# Fitting a nanobody to the NlpC/P60 domain of MT2245

A protein surface that mixes aliphatic side chains with polar and charged ones poses a double problem: a binder must cover the oily patches closely without stranding their neighbours away from water or a bonding partner. The site considered here, built from helix, strand and loop residues, was such a surface. It lay on the NlpC/P60 domain of the probable endopeptidase MT2245 from Mycobacterium tuberculosis.

Target sequence: GGDRTAVVQAALTQVGAPYAWGGAAPGGFDCSGLVMWAFQQAGIALPHSSQALAHGGQPVALSDLQPGDVLTFYSDASHAGIYIGDGLMVHSSTYGVPVRVVPMDSSGPIYDARRY

Starting nanobody (VHH): QVQLQESGGGLVQPGGSLRLSCAASGFTFSIFDMSWVRQAPGEGREWVSYINFNGDKTYYADSVKGRFTIARDNVKNTLYLLMDSLKSDDTAVYYCARLVNAGLGRVTLDDADVWGQGTQVTVSS

The two are predicted to dock like this:
């Protein structure tokens, strides 16, 4: 719905934040930590686990993606990001790379898409 | 189709004012930072002004500070540039641009992923 704009807006305020293993708050995020934190700003509690994110909520076909949908990556669902529209996502990818917007296909094979 | 369309340019005397508009369509306008960029004849593109997605943060190039005002209307999906006290040096094509990753730096042309077609502003001497 329309409240997923707030999730995307929250995540985008964190562009530039450093990657931190186990991080889930401003000042440092890992991939699922950014997702969890952004949804928390909209009042939605999600787990700090990309694997758990890959199996919750409602499944979404890639043709039906909307801003705020959660993308997970690799065969083991070991990475996560937030779709923001137009083939783009925001994510905290790895050590030394800040939170930023990238093409959704730049992080490797998509495992699944979920709508919370 | 993702589009930005500028309007409001024209011929104006020094000291005059113009209001530029940029209509956005085909994307969720309210989640993107936006900017105005201008290009004078024979010159490179010059960053003019920036506004973040909710409008609470703005900044301006020194050459326009105090004379230009950037604003946005997220209900109407429109970006504005109010230009006062225009000088001949302001003659340029003005572009609006959608930004990604603007939080990594304050002003950069590399942050823009969608551009409008431009609107001509001519300040006659």
């Amino acid at each position: 719905g329309g409240d997923r704009t707030a999730v995307v807006q929250a995540a985008l305020t964190q562009v530039g934040a450093p990657y931190a293993w186990g991080g889930a708050a401003p000042g440092g995020f890992d991939c699922s930590g950014l997702v969890m934190w952004a949804f928390q700003q909209a009042g939605i509690a999600l787990p700090h686990s990309s694997q758990a994110l890959a199996h919750g909520g409602q499944p979404v076909a890639l043709s039906d993606l909307q801003p705020g949908d959660v993308l997970t990556f690799y065969s083991d669902a070991s990475h996560a990001g937030i779709y923001i529209g137009d083939g783009l996502m925001v994510h905290s990818s790895t050590y030394g790379v800040p939170v930023r917007v990238v093409p959704m296909d730049s992080s490797g094979p998509i495992y699944d898409a979920r709508r919370y | 189709q993702v589009q930005l369309q500028e309007s409001g340019g024209g011929l104006v005397q020094p000291g005059g004012s113009l209001r530029l508009s940029c209509a956005a369509s085909g994307f969720t306008f309210s989640i993107f930072d936006m900017s105005w960029v201008r290009q004078a004849p024979g010159e490179g593109r010059e960053w003019v002004s920036y506004i973040n997605f909710n409008g609470d943060k703005t900044y301006y190039a020194d050459s326009v500070k105090g004379r230009f005002t950037i604003a946005r209307d997220n209900v109407k999906n429109t970006l504005y540039l109010l230009m006062d006290s225009l000088k001949s040096d302001d003659t340029a094509v003005y572009y609006c641009a959608r930004l990604v990753n603007a939080g990594l730096g304050r002003v950069t042309l590399d942050d823009a992923d969608v551009w409008g077609q431009g609107t001509q502003v001519t300040v006659s001497s």

All structures and binding outcomes here were predicted by computer, and none was measured. Numbering runs sequentially along each chain and follows no antibody scheme. Each candidate was made from, and compared with, the best design so far, called the reference. The first reference was the starting nanobody, which could not be placed reliably on the target.

## 1. F53Q + V100W + G103Q

Relative to the reference, F53Q + V100W + G103Q was predicted to bind worse. The substitutions traded an aromatic ring in CDR2 for an amide and added bulk at two CDR3 positions. Neither design had a dependable pose, so contacts could not explain the decline.

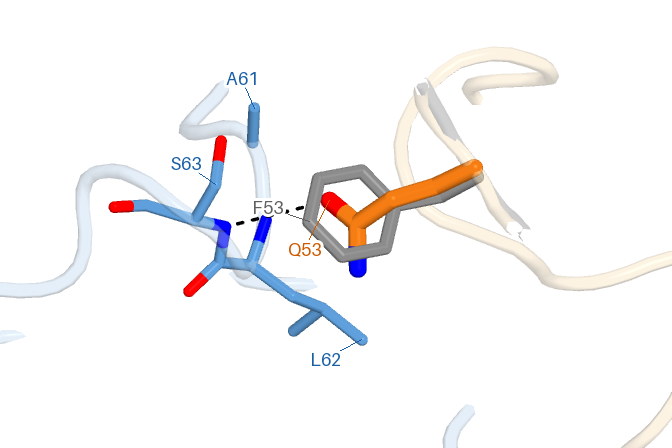
F53Q near target Ala61, Leu62 and Ser63, with the old binder laid onto the new pose, the old side chain gray, the new one orange and target residues blue. Each close-up shows one of several predicted models, with close polar atoms joined by dashes; only those that persist from model to model count as bonds in the text.

## 2. F32M + N101D + L104I

As a result of F32M + N101D + L104I, predicted affinity decreased. CDR1 exchanged a rigid ring for a flexible chain, while CDR3 acquired a negative charge and a beta-branched residue. The binding geometry remained unresolved, as did the cause.

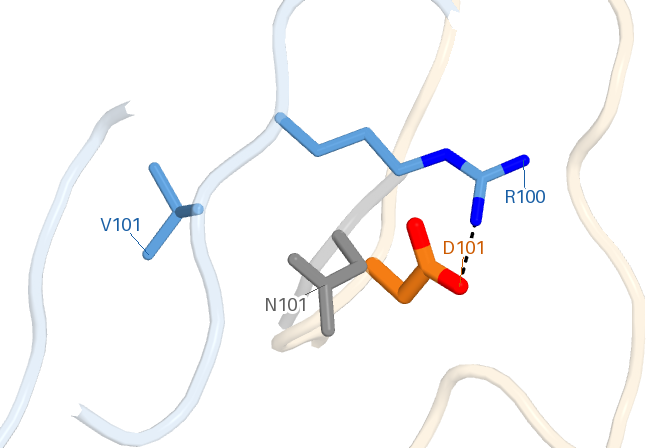
N101D beside target Arg100 and Val101, with the old binder laid onto the new pose.

## 3. T28L + R98A + L104Q

The candidate carrying T28L + R98A + L104Q was a computed regression from the reference. It made CDR1 more hydrophobic and removed both a positive charge and an aliphatic side chain from CDR3. Again there was no trustworthy interface to interpret.

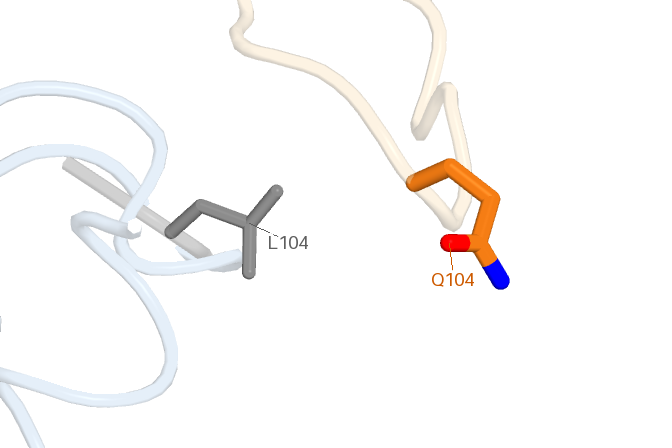
L104Q, with the old binder laid onto the new pose and no target residue close enough to draw.

## 4. V100L + N101M + G103F

Compared with the reference, V100L + N101M + G103F was expected to bind less well. Three larger, hydrophobic side chains in CDR3 failed to settle the nanobody on the target, and the starting sequence remained the reference.

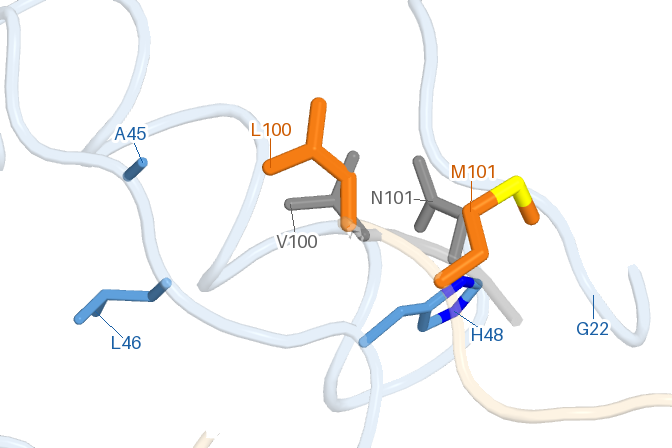
N101M and V100L near target Gly22, Ala45, Leu46 and His48, with the old binder laid onto the new pose.

## 5. I31L + T108S

With I31L + T108S, modelled affinity increased, and a credible pose emerged. Leu31 in CDR1 rested against target Thr5, Val8 and Gln9 on the helix and Pro67 in a loop. Ser108 in CDR3 made no lasting contact.

Leucine branches one carbon farther from the backbone than isoleucine, which may have suited the shape of this patch. The contacts pointed to Leu31, although the two substitutions were not tested separately. Both were carried forward.

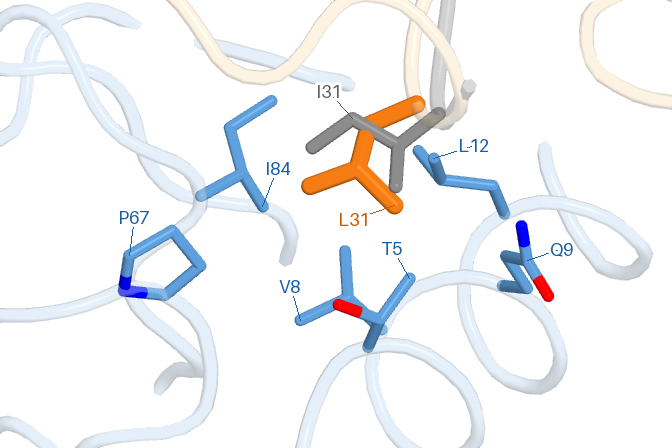
I31L among target Thr5, Val8, Gln9, Leu12, Pro67 and Ile84.

## 6. V100L + L104N

V100L + L104N amounted to no appreciable change from the reference in predicted binding. In CDR3, Val100 had touched target Val101, and the longer leucine also reached target Leu88. Asn104 grazed target Val15 and Gly16, whereas Leu104 had lacked a steady partner. Meanwhile, binder Leu31 lost target Thr5, so small gains and losses may have cancelled. Neither substitution was kept.

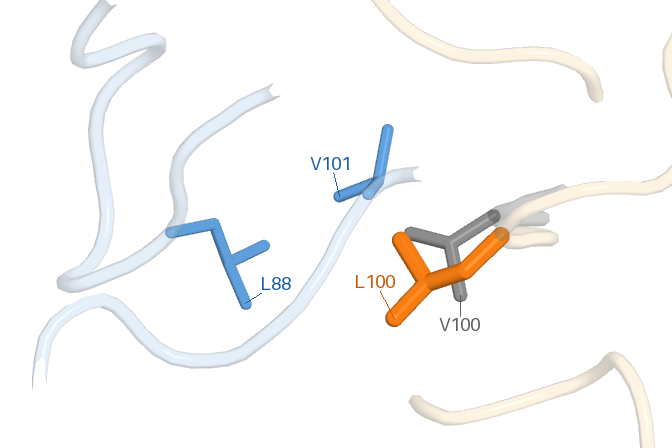
V100L beside target Leu88 and Val101.

## 7. L31F + F53L + G103V

Relative to the reference, L31F + F53L + G103V was predicted to bind about equally well. Phe31 kept target Val8, Gln9 and Pro67 but exchanged Thr5 for Leu12. In CDR2, Leu53 met target Gln9 and Leu12, where Phe53 had met Gln9 and Thr13. Val103 in CDR3 lost glycine's faint contact with target Val15.

The pose shifted, giving binder Ser30 a hydrogen bond to target Gln9. However, binder Phe32 left target Ile84 and Leu88, and binder Arg98 lost its salt bridge to target Asp86. One set of interactions apparently replaced another of similar worth, and the reference stood.

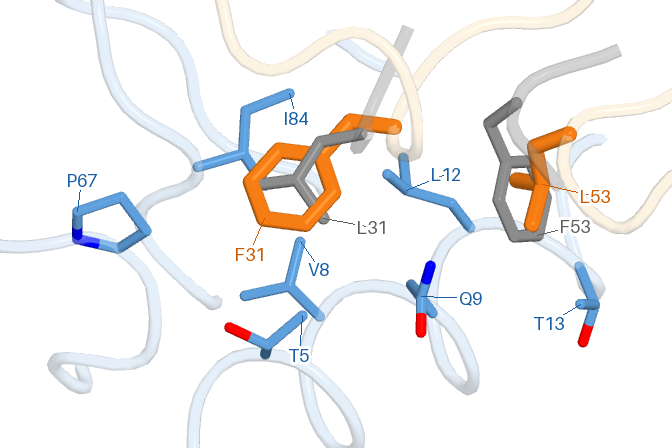
L31F and F53L with target Thr5, Val8, Gln9, Leu12, Thr13, Pro67 and Ile84.

## 8. V100L + D113N

As a result of V100L + D113N, computed affinity fell. This time Leu100 reached target Leu88 but gave up target Val101. Near the end of CDR3, neutral Asn113 only brushed target Leu88, as the aspartate had.

Elsewhere, binder Leu31 gained target Ile84, and binder Phe53 and Asn101 gained target Leu12. Yet target Gln9 lost both its backbone hydrogen bond from binder Ser30 and its packing with Leu31, and binder Asn101 parted from target Arg100. Those losses plausibly outweighed the new packing, and the candidate was dropped.

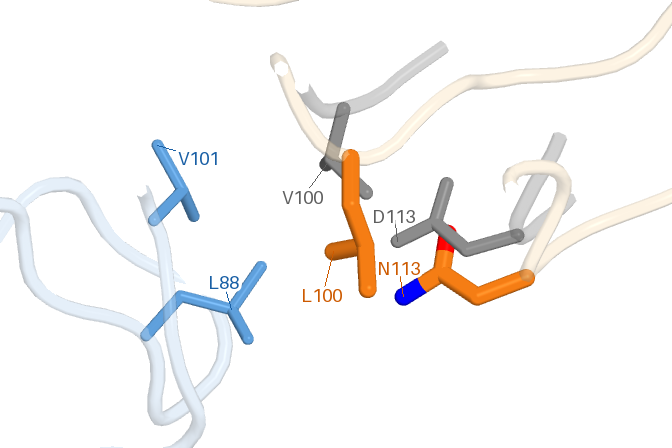
V100L and D113N with target Leu88 and Val101.

## 9. L31I + D56G

The pair L31I + D56G marked a large predicted regression, and the nanobody no longer had a reliable pose. Restoring isoleucine removed the leucine that had covered target Thr5, Val8, Gln9 and Pro67. Asp56 in CDR2 had made no stable contact, so position 31 was the likelier cause, though glycine could also have loosened CDR2. The reference was retained.

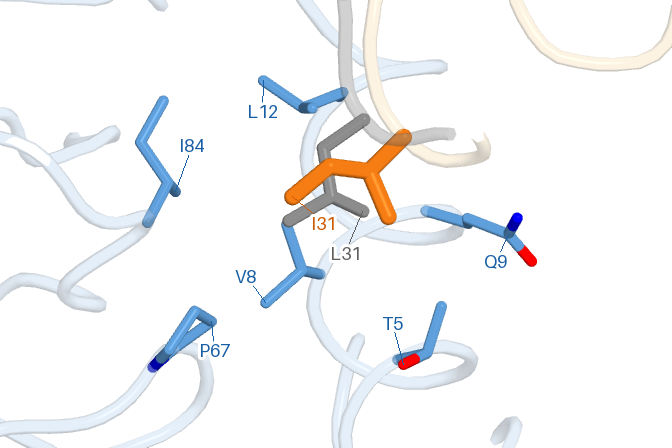
L31I among target Thr5, Val8, Gln9, Leu12, Pro67 and Ile84.

## 10. S30N + L99I + N101L

Against the reference, S30N + L99I + N101L was expected to bind much the same. In CDR1, Asn30 merely skimmed target Thr5 and Gln9, without serine's backbone hydrogen bond. In CDR3, neither residue at position 99 engaged the target. Binder Asn101 had lain against target Arg100 and Val101 and hydrogen-bonded to the latter's backbone. Leucine's side chain cannot form that bond, and it only grazed target Val101 and Pro103.

Binder Leu31 also lost target Thr5 and Gln9, and binder Phe32 lost target Ile84. New packing by binder Phe53, Arg98 and Val100, against target Leu12, Asp86 and Leu88 respectively, may have compensated. The candidate was not adopted.

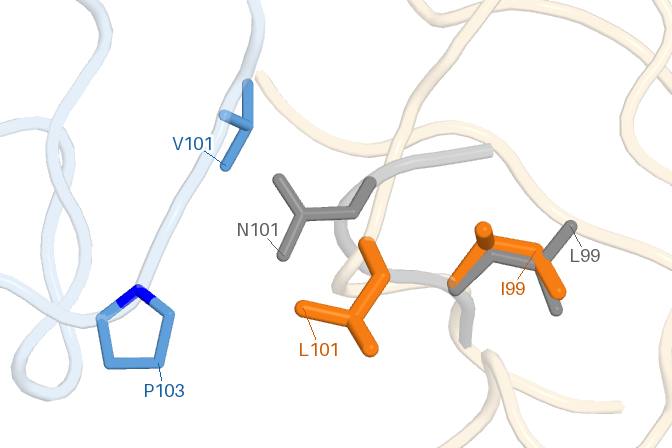
N101L and L99I near target Val101 and Pro103, with the old binder laid onto the new pose.

## 11. T28D + G103P + R106K

Following T28D + G103P + R106K, predicted affinity dropped sharply, and the pose became uncertain. Thr28 in CDR1 had lightly touched target Thr5 and Pro67. In CDR3, Gly103 had brushed target Val15, and Arg106 had no consistent partner. A charge beside an uncharged patch could have been costly, as could proline's restriction of the loop, but the effects were inseparable. None was carried forward.

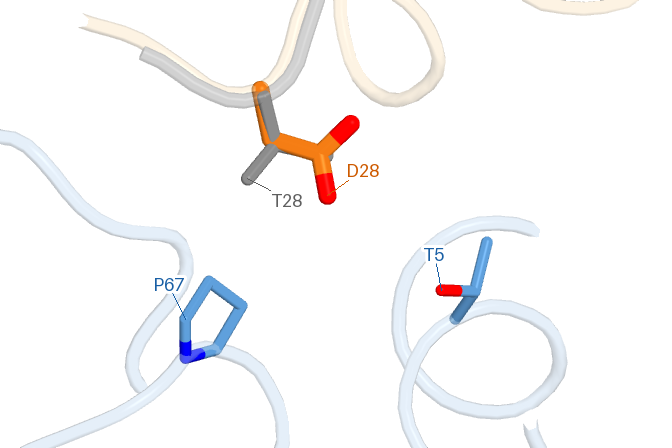
T28D beside target Thr5 and Pro67.

## 12. G103V + D113N

G103V + D113N was a modelled improvement on the reference. Val103 gave up glycine's marginal contact with target Val15, while Asn113 stayed at the edge of target Leu88. These contacts did not explain the gain. Each CDR3 substitution had appeared earlier in a candidate that brought no improvement, suggesting that the accompanying changes mattered. Both entered the reference.

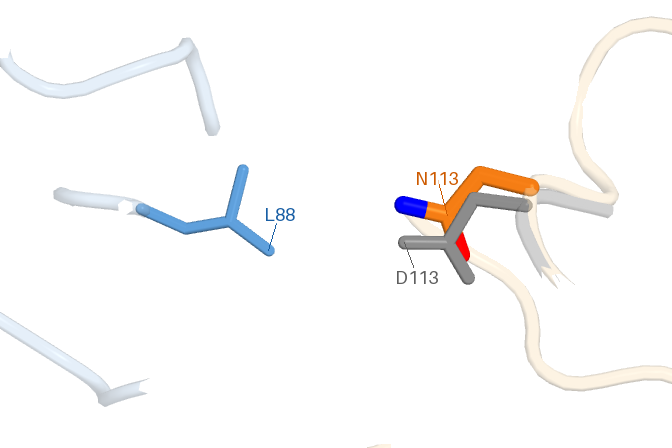
D113N beside target Leu88.

## 13. L31I + N101E

Relative to the new reference, L31I + N101E was predicted to bind far worse, with no dependable pose. Two contact points changed together: binder Leu31 had covered target Val8, Gln9 and Pro67, and binder Asn101 had engaged target Arg100 and Val101. Glutamate might seem a natural partner for that arginine, but it is longer than asparagine and lacks its hydrogen-bond donor. Either substitution could have caused the loss, and both were discarded.

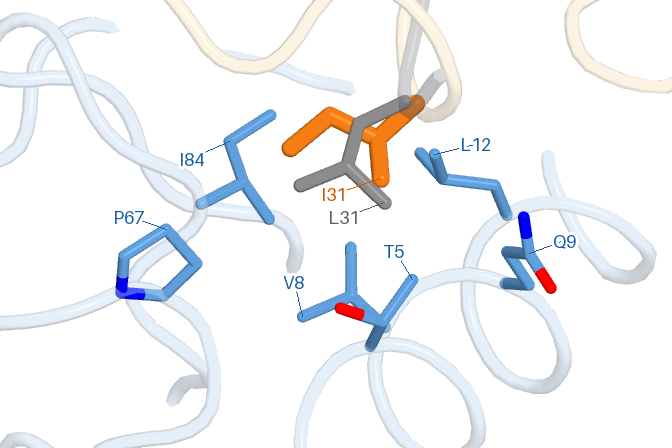
L31I with target Thr5, Val8, Gln9, Leu12, Pro67 and Ile84.

## 14. K57T + V100L + A102V

As a result of K57T + V100L + A102V, computed affinity increased greatly. In CDR3, Leu100 kept valine's contact with target Val101 and added Leu88, while Val102 just reached target Val15, where alanine had made no steady contact. Position 57 in CDR2 had no regular partner before or after. Binder Leu31 also gained target Leu12.

Broader hydrophobic coverage was a plausible explanation. Leu100 could not take sole credit, since it had made the same contacts in candidate 6 without a net gain and had appeared in two regressions. All three substitutions were carried forward.

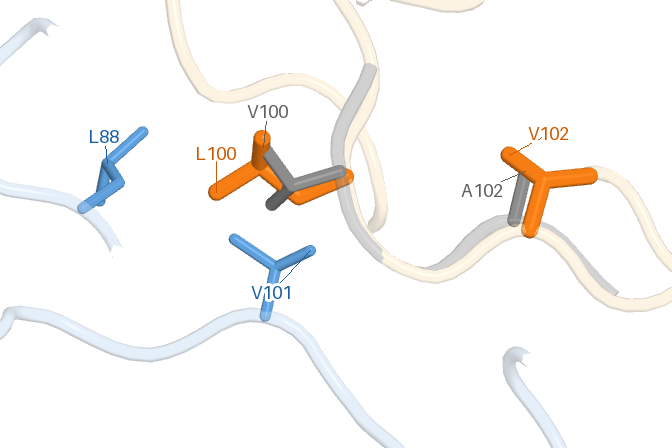
V100L and A102V with target Leu88 and Val101.

## 15. S30N + L31I

The candidate with S30N + L31I was a predicted step back from the reference. Asn30 preserved the hydrogen bond to target Gln9, which used the binder's backbone. Ile31 retained target Val8, Leu12 and Ile84 but lacked leucine's contacts with Gln9 and Pro67. The pose survived here, and the smaller footprint supported the inference that isoleucine fitted less well. Neither substitution was kept.

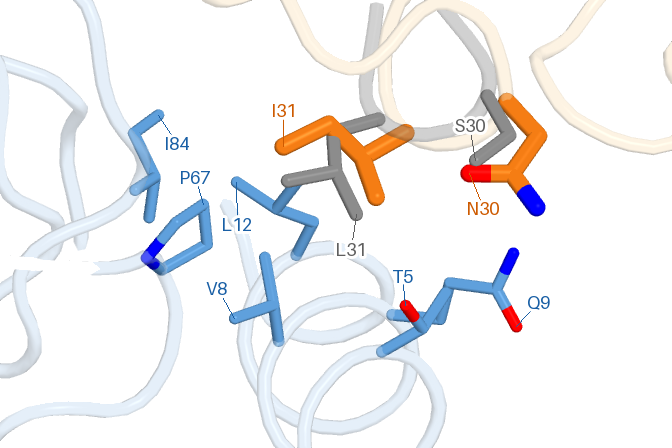
L31I and S30N with target Thr5, Val8, Gln9, Leu12, Pro67 and Ile84.

## What the predictions favored

Candidate 14 was the best design, carrying I31L + K57T + V100L + A102V + G103V + T108S + D113N. It was predicted to bind far better than the starting nanobody, with moderate confidence in its interface.

Final sequence: QVQLQESGGGLVQPGGSLRLSCAASGFTFSLFDMSWVRQAPGEGREWVSYINFNGDTTYYADSVKGRFTIARDNVKNTLYLLMDSLKSDDTAVYYCARLLNVVLGRVSLDDANVWGQGTQVTVSS

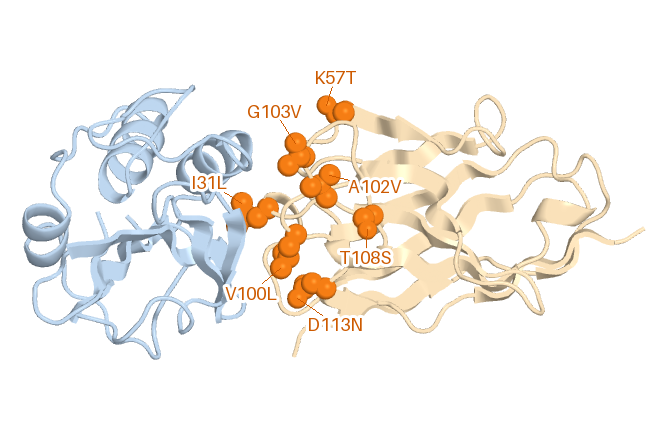
The whole final complex, with the target pale blue, the binder pale orange and side chains that differ from the start as orange spheres.

Around the target's helix, the predictions favored leucine at binder position 31, nestled among target Val8, Gln9, Leu12, Pro67 and Ile84. Phenylalanine there was tolerated in a shifted pose. Two aromatic binder residues extended the coverage, Phe32 over target Ile84 and Leu88, and Phe53 over target Gln9 and Thr13. The backbone of binder Ser30 supplied a hydrogen bond to that same glutamine.

Along the strands, the favored design used aliphatic Leu100 to span target Leu88 and Val101, though this accompanied a gain only when introduced with Thr57 and Val102. The small amide of binder Asn101 lay against target Arg100 and bonded to the backbone of target Val101, while leucine there at best broke even. Target Asp86 was met by a positive charge from binder Arg98 and by packing from framework Val2.

The clearest thing to avoid was isoleucine at binder position 31, since every candidate that restored it was predicted to bind worse, albeit always with a second substitution. Asp28, Gly56, Glu101, Pro103 and Lys106 in the binder warranted caution, having appeared only in combinations with large predicted losses. Overall, the predictions favored well-fitted hydrophobic side chains that left the polar links to target Gln9, Asp86 and Val101 intact.